# Redesigning a minibinder for cytidylate kinase, round by round

The target is cytidylate kinase from an archaeon.

Target sequence: MRITISGLPGSGTTSLTYHLAEMHRLDVISAGEVFRQMARERGLTLAEFGSFCEEDPSVDKLIDERQREIALSNTHIIAEGRLSGWMIQEADLKIWLKASLECRVRRIFDRDQFSDLTAAMQATKEREACEALRYQQYYDIDIGSLSPYHLVLDTEMWTVEQLAIIVSSAIQTLQKSE

Starting binder: QKLSKEEQELLKEARKEARKLYKKAFKQFKKALRKGGGKLSPEEIDELYQQYYEEQKKAMRAVRAKYGGVYAEYYYAQ

Nothing here was measured: the structures are computed, and each effect is a prediction made by comparing how a structure prediction model scores the interface with and without the change.

## 1. L33S + Q78Y

Problem: Assume L33S + Q78Y were introduced, the first on the binder's helix 1 and the second at its C-terminal end. Is binding to the target predicted to drop?

Solution: Yes, predicted to drop, and by a lot. The starting design remains the working design. There, L33 packs against target residues Q122 and E126, while Q78 only grazes Q89. With both substitutions in, the model no longer places the binder with confidence, so there are no new contacts to read. Serine is smaller and more polar than leucine, which probably costs packing, but the two changes can't be separated.

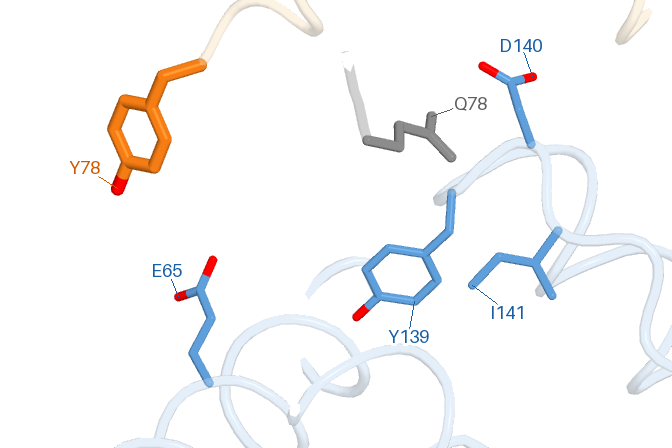
Q78Y near target residues E65, Y139, D140 and I141, with the old side chain in gray, the new one in orange and the target in blue, the variant laid onto the earlier pose. These views use one predicted model apiece and draw its polar contacts as dashes; the discussion ignores those that don't recur across predictions.

## 2. F26A + Q56S

Problem: F26 is on helix 1 of the binder and Q56 on helix 2. Which better describes the F26A + Q56S variant: a stronger binder than the working design, or a weaker one?

Solution: A much weaker one, by prediction, so the working design is unchanged. F26 packs against the target's A129, C130 and L133. The side chain of Q56 hydrogen-bonds to the backbone of A132 and rests on Q136. The variant has no reliable predicted pose. Both replacements are much shorter, so lost reach is a likely reason, though the round can't say which loss matters more.

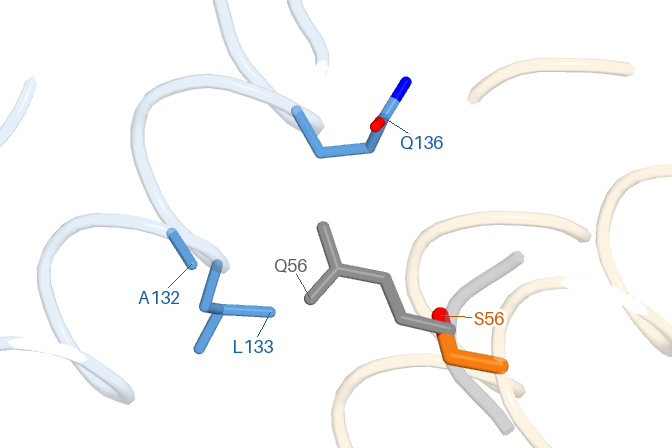
Q56S near target residues A132, L133 and Q136, with the variant laid onto the earlier pose.

## 3. Y22H + Y74F

Problem: Y22 sits on helix 1 and Y74 late in helix 2. Does the Y22H + Y74F variant still hold onto the target as well as before?

Solution: No, it is predicted to hold on less well, and the working design stays put. Y22 packs against the target's L133, Q136 and Q137, whereas Y74 has no steady contact with the target. The model is unsure of the variant's pose, so what H22 does is unclear. Histidine is smaller and more polar than tyrosine, which may suit L133 less.

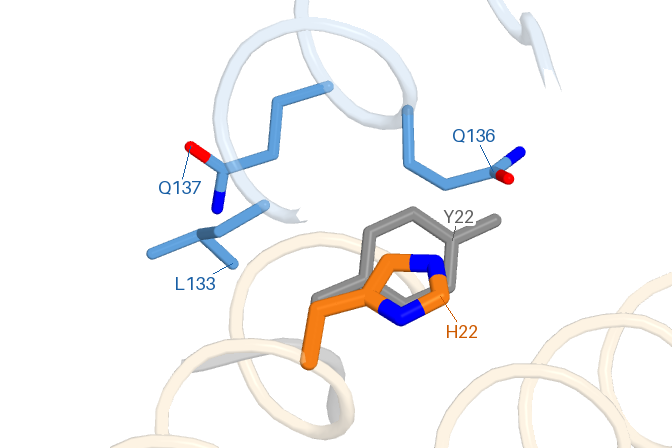
Y22H near target residues L133, Q136 and Q137.

## 4. Y22L + P42F

Problem: Hey, Y22L + P42F, one on helix 1 and one near the start of helix 2: good idea or bad idea for binding?

Solution: Good idea; predicted affinity rises by a large margin. Both substitutions are carried forward into the working design. L22 keeps the contacts Y22 had, with the target's L133, Q136 and Q137. The visible change is at position 42, where proline touches only M121 and phenylalanine reaches L101, E102, V105 and M121. Nearby, the binder's I45 gains L101 and gives up Q122. The larger, greasy ring plausibly helps by covering more of this largely nonpolar patch, but the pair was tried together, so L22 may contribute too.

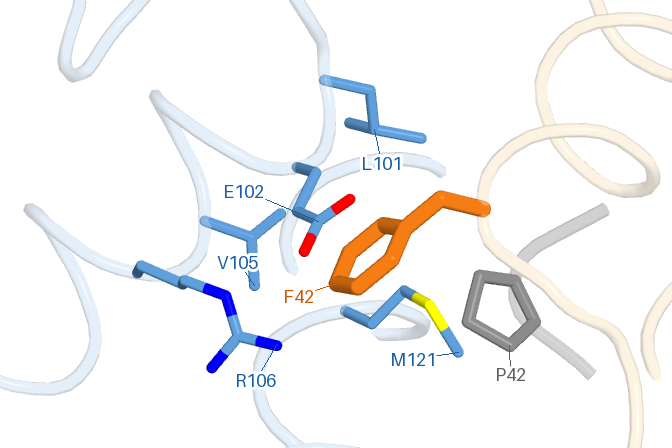
P42F near target residues L101, E102, V105, R106 and M121.

## 5. R19T + L22F

Problem: Both positions are on helix 1. In a hypothetical where the working design acquires R19T + L22F, which direction would binding move?

Solution: Downward, most likely, and far, so neither substitution is kept. The contacts hardly show why. T19 still packs on the target's Q137, as R19 does, and F22 still meets L133, Q136 and Q137, as L22 does. The only listed loss is the binder's I45 letting go of L101. That seems too small to account for the size of the predicted drop, which is best left unexplained.

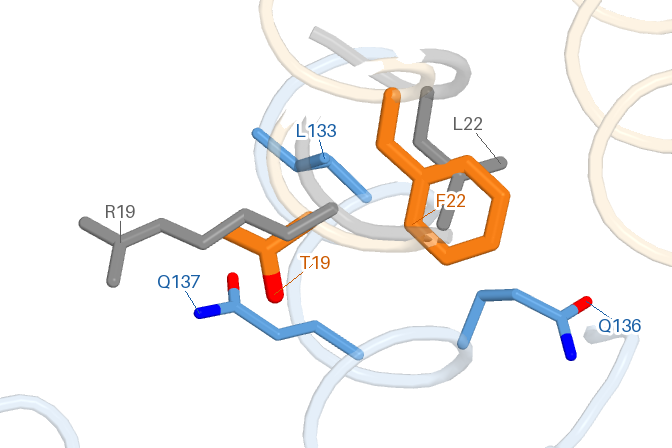
R19T and L22F near target residues L133, Q136 and Q137.

## 6. R19M + K23R

Problem: Two more helix 1 positions change at once. Does R19M + K23R weaken or strengthen binding to the target?

Solution: Neither; it's predicted to hold steady, and the working design is kept. M19 packs on the target's Q137 just as R19 does, and R23 packs on L133 just as K23 does. Each new side chain is about as long as the one it replaces, which fits the unchanged contacts. The charge on R19 doesn't appear essential in this pairing.

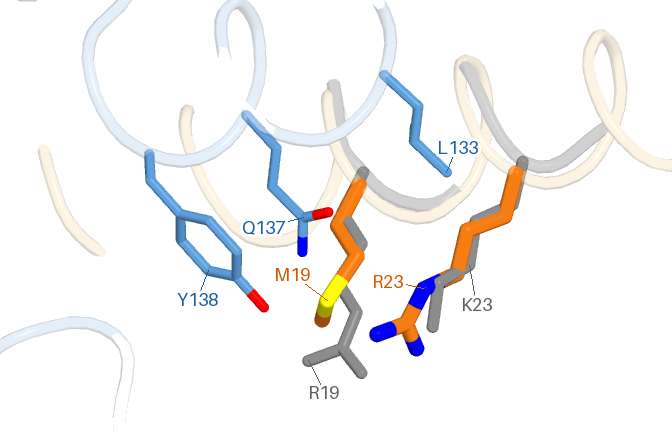
R19M and K23R near target residues L133, Q137 and Y138.

## 7. F42D + I45V

Problem: Assume F42D + I45V were introduced, both on helix 2. Is binding to the target predicted to drop?

Solution: Yes, predicted to drop, so F42 and I45 stay. V45 keeps every contact I45 had, with the target's L101, M121 and K125, and the binder's L33 even picks up M121. The damage shows at position 42: the packing on L101, E102, V105 and M121 disappears, and D42 sits close to E102. Two negative charges side by side should repel, a likely part of the loss.

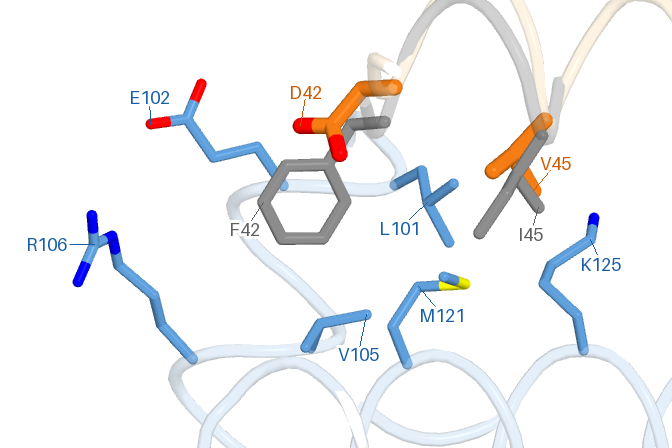
F42D and I45V near target residues L101, E102, V105, R106, M121 and K125.

## 8. D46F + K57N

Problem: Both positions are on helix 2. Which better describes the D46F + K57N variant: a stronger binder than the working design, or a weaker one?

Solution: A far weaker one, according to the model, and the working design carries on. In it, D46 packs on the target's L101 and K57 only brushes D142. The variant is predicted to bind in a different pose altogether: F46 packs among V34, M38, I63, R66 and I70, while N57 packs on D27 and its side chain hydrogen-bonds to the backbone of V28. A large greasy ring in place of a charged residue may favor another surface, though K57N could also play a part.

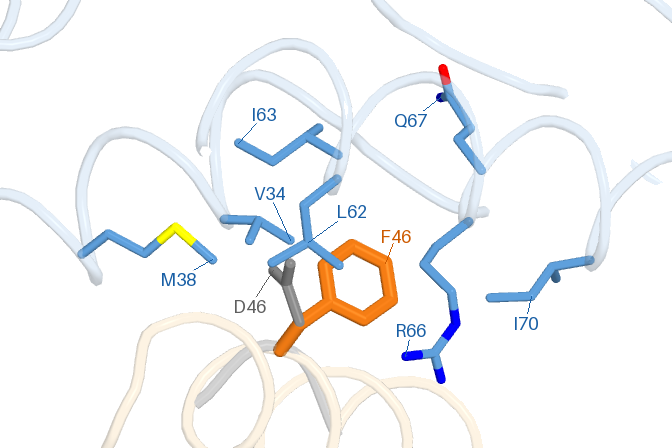
D46F near target residues V34, M38, L62, I63, R66, Q67 and I70, with the earlier binder laid onto the variant's pose.

## 9. F42L + Y52F

Problem: Does the F42L + Y52F variant, changed at two helix 2 positions, still hold onto the target as well as before?

Solution: No, it is predicted to hold on less well, and both original residues remain. L42 keeps only M121 of the target residues F42 packs on, losing L101, E102 and V105. F52 still packs on A129 but lacks the hydroxyl of Y52, and the hydrogen bond to A129's backbone goes with it. A new salt bridge between the binder's D46 and the target's K125 doesn't make up the difference. Either lost feature could be to blame.

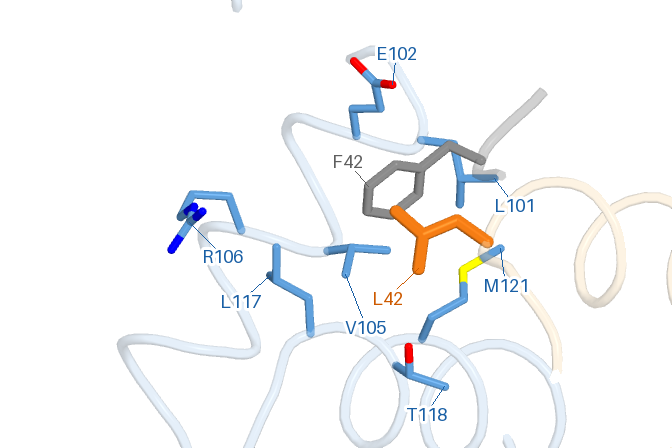
F42L near target residues L101, E102, V105, R106, L117, T118 and M121.

## 10. L22E + F29L

Problem: Hey, L22E + F29L, both on helix 1: good idea or bad idea for binding?

Solution: Bad idea; predicted binding drops sharply, and the working design is untouched. L22 packs on the target's L133, Q136 and Q137, and F29 packs on K125 and A129. The variant gets no trustworthy pose, so its own contacts can't be read. A charged glutamate is a poor match for the greasy side chain of L133, which may be part of the story, with the smaller leucine at 29 as another candidate.

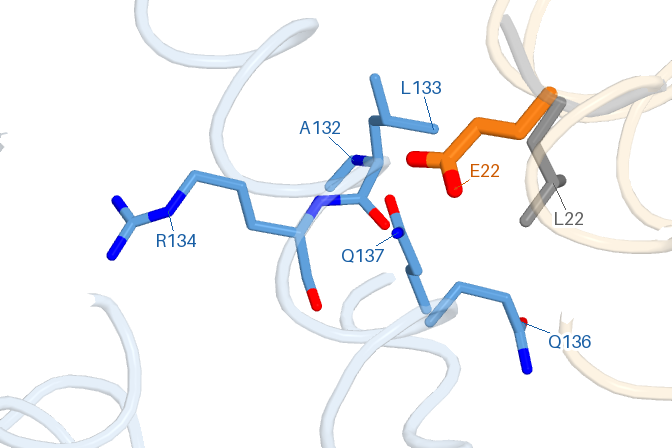
L22E near target residues A132, L133, R134, Q136 and Q137, with the variant laid onto the earlier pose.

## 11. G38Q + Q56W

Problem: G38 lies in the loop between the helices and Q56 on helix 2. In a hypothetical where the working design acquires G38Q + Q56W, which direction would binding move?

Solution: Downward, most likely, so the pair is dropped. It isn't for lack of new contacts: Q38 packs on the target's T118, where G38 merely touches it, and the backbone of the binder's G37 gains a hydrogen bond to Q122. W56 packs on A132 and Q136, but the side-chain hydrogen bond from Q56 to A132's backbone is gone. Losing that polar link may outweigh the added packing.

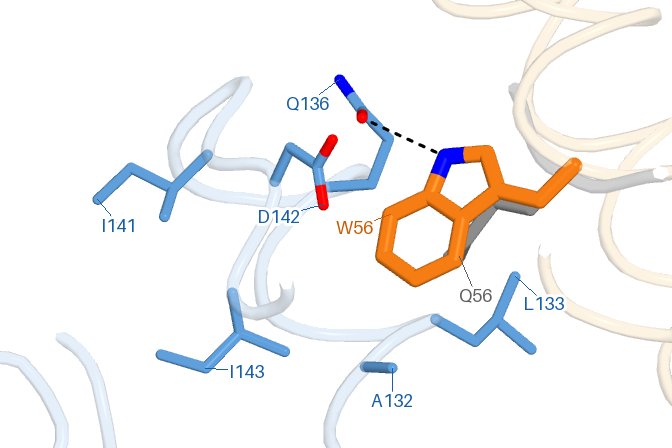
Q56W near target residues A132, L133, Q136, I141, D142 and I143.

## 12. F42A + Y52E

Problem: Helix 2 again, at two positions already visited. Does F42A + Y52E weaken or strengthen binding to the target?

Solution: Weakens, by a wide margin in the prediction, and F42 and Y52 stay. F42 packs on the target's L101, E102, V105 and M121; Y52 packs on A129 and hydrogen-bonds to its backbone. No dependable pose emerges for the variant. Alanine is too small to fill the space of a phenylalanine ring, a probable contributor, but the glutamate at 52 arrives at the same time and can't be cleared.

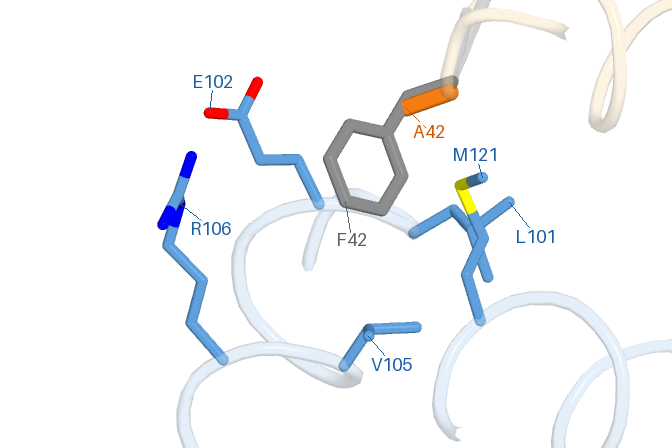
F42A near target residues L101, E102, V105, R106 and M121, with the variant laid onto the earlier pose.

## 13. R19L + K57Y

Problem: Assume R19L + K57Y were introduced, one on each helix. Is binding to the target predicted to drop?

Solution: Yes, predicted to drop, and heavily, leaving the working design as it was. R19 packs on the target's Q137, and K57 has only a light touch on D142. The variant's pose is too uncertain to show what replaces them. Such modest contacts don't explain so large a loss, and the two substitutions can't be told apart.

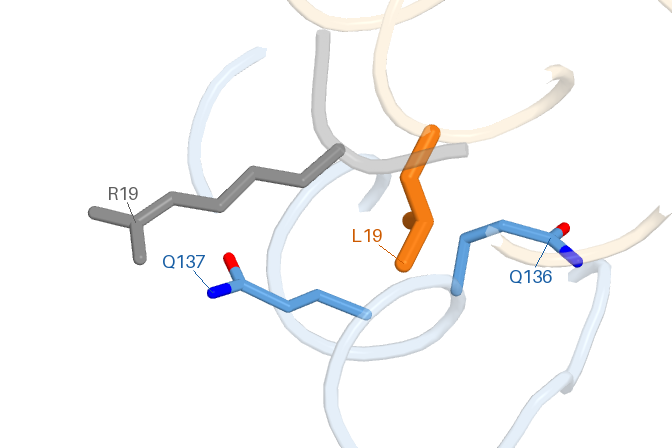
R19L near target residues Q136 and Q137.

## 14. K23H + L33V

Problem: Both positions are on helix 1. Which better describes the K23H + L33V variant: a stronger binder than the working design, or a weaker one?

Solution: A stronger binder, the model predicts, by a clear step. Both substitutions join the working design. H23 still packs on the target's L133, as K23 does, and adds a hydrogen bond to Q137. V33 packs on Q122, where L33 now makes only light contact with Q122 and E126. The binder's I45 loses L101 along the way. The extra polar link to Q137 is a reasonable explanation, but V33 may share the credit.

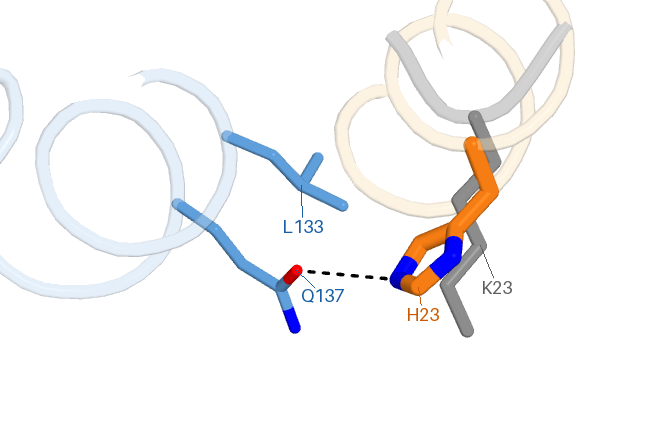
K23H near target residues L133 and Q137.

## 15. G38S + G69A

Problem: G38 is in the loop between the helices and G69 on helix 2. Does the G38S + G69A variant still hold onto the target as well as before?

Solution: Yes, just as well, by prediction; with no gain, the working design is retained. S38 touches the target's T118 and Q122 as lightly as G38 does, and position 69 has no steady contact before or after. The backbone of the binder's G37 picks up a hydrogen bond to Q122, without visible benefit. Small changes at the margin of the interface would be expected to matter little.

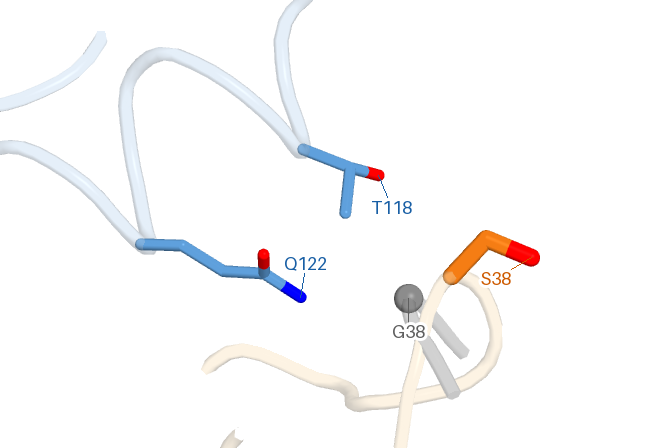
G38S near target residues T118 and Q122.

## 16. F42H + M60H

Problem: Hey, F42H + M60H, two histidines on helix 2: good idea or bad idea for binding?

Solution: Bad idea; predicted binding falls steeply, and neither histidine is kept. In the working design F42 now packs on the target's L117 as well as L101, E102, V105 and M121, and M60 packs on Q136. The model can't settle on a pose for the variant. Histidine is aromatic too, but more polar than phenylalanine, so it probably fits this greasy patch less well. M60H may add to the loss.

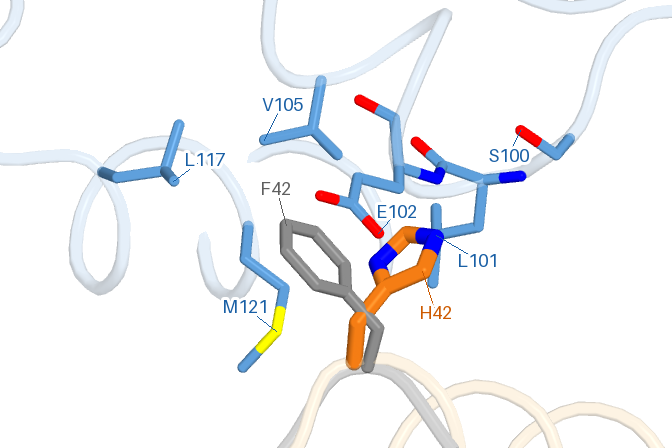
F42H near target residues S100, L101, E102, V105, L117 and M121, with the variant laid onto the earlier pose.

## 17. F26I + F42N

Problem: One phenylalanine on each helix is replaced. In a hypothetical where the working design acquires F26I + F42N, which direction would binding move?

Solution: Downward, most likely, and a long way, so both phenylalanines stay. I26 still packs on the target's A129, C130 and L133, as F26 does. N42 keeps only M121, losing L101, E102, V105 and L117. The binder's D46 gains a salt bridge with K125, and Q56 packs on A132, yet neither rescues the prediction. A small polar side chain at 42 is the likelier culprit, though F26I isn't ruled out.

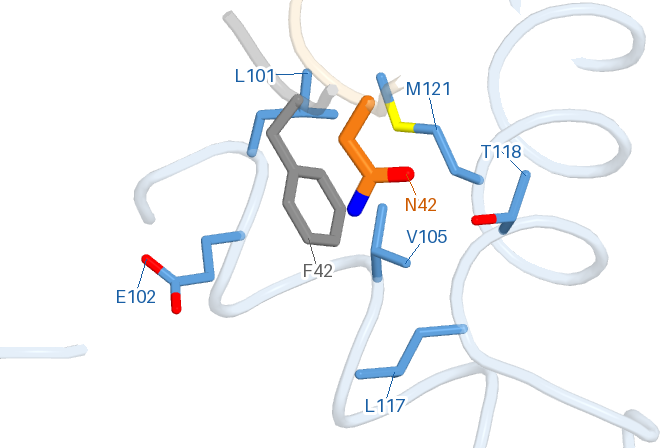
F42N near target residues L101, E102, V105, L117, T118 and M121.

## 18. S41M + I45K

Problem: S41 is in the loop just before helix 2, and I45 is on that helix. Does S41M + I45K weaken or strengthen binding to the target?

Solution: Weakens, with a large predicted loss, so the working design stands. S41 barely reaches the target's M121, while I45 packs on M121 and K125. The variant has no pose worth reading. Lysine at 45 would bring a positive charge toward the target's own K125, and that repulsion may well hurt, although S41M changes at the same time.

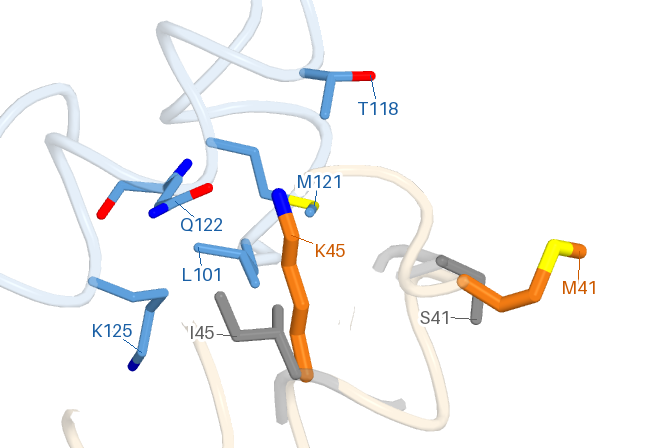
S41M and I45K near target residues L101, T118, M121, Q122 and K125, with the variant laid onto the earlier pose.

## The design that comes out ahead

The best design overall is the one from round 14. It carries Y22L, K23H, L33V and P42F, and is predicted to bind far better than the starting design.

Final binder: QKLSKEEQELLKEARKEARKLLHKAFKQFKKAVRKGGGKLSFEEIDELYQQYYEEQKKAMRAVRAKYGGVYAEYYYAQ

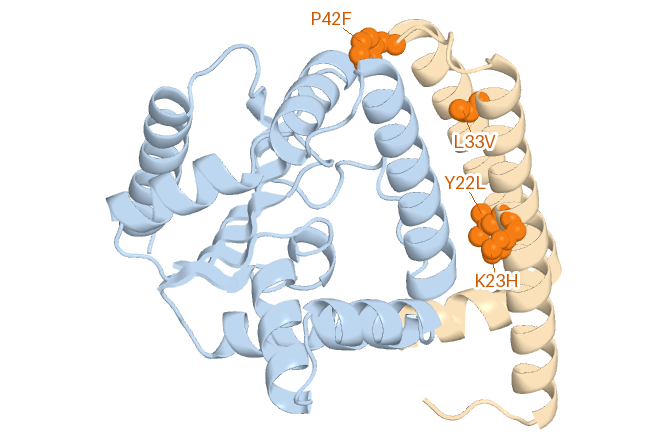
The whole final complex, target in pale blue and binder in pale orange, with the side chains that differ from the start as orange spheres.

## What this target wants from a binder

The predictions favor a binder that lays two helices against the target, with greasy side chains at the center and a few well-placed polar ones around them.

Position 42 gives the most consistent lesson. Phenylalanine there covers L101, E102, V105, L117 and M121. Aspartate, leucine, alanine, histidine and asparagine all came out worse, each with a partner substitution. The predictions favor a large, nonpolar aromatic, and warn against small, polar or negatively charged replacements, especially beside E102.

On helix 1, position 22 does best with leucine against L133, Q136 and Q137; histidine, phenylalanine and glutamate all sat in losing pairs. Phenylalanine looks worth keeping at 26 and 29. Histidine at 23 and valine at 33 arrived together in a winning pair, so their separate worth is unknown. Position 19 tolerated methionine, but threonine and leucine came with large losses that the contacts don't explain.

On helix 2, Y52 and Q56 each pair packing with a side-chain hydrogen bond to the target's backbone, at A129 and A132, and every variant that replaced either one fared worse. Position 45 seems to want a greasy residue, not a lysine facing K125. D46 is best left alone, since the pair that put phenylalanine there shifted the whole predicted pose.

Finally, more contacts don't guarantee a better prediction. Several losing variants gained a salt bridge or a hydrogen bond while giving up something at the core of the interface, and that core is the first thing to protect.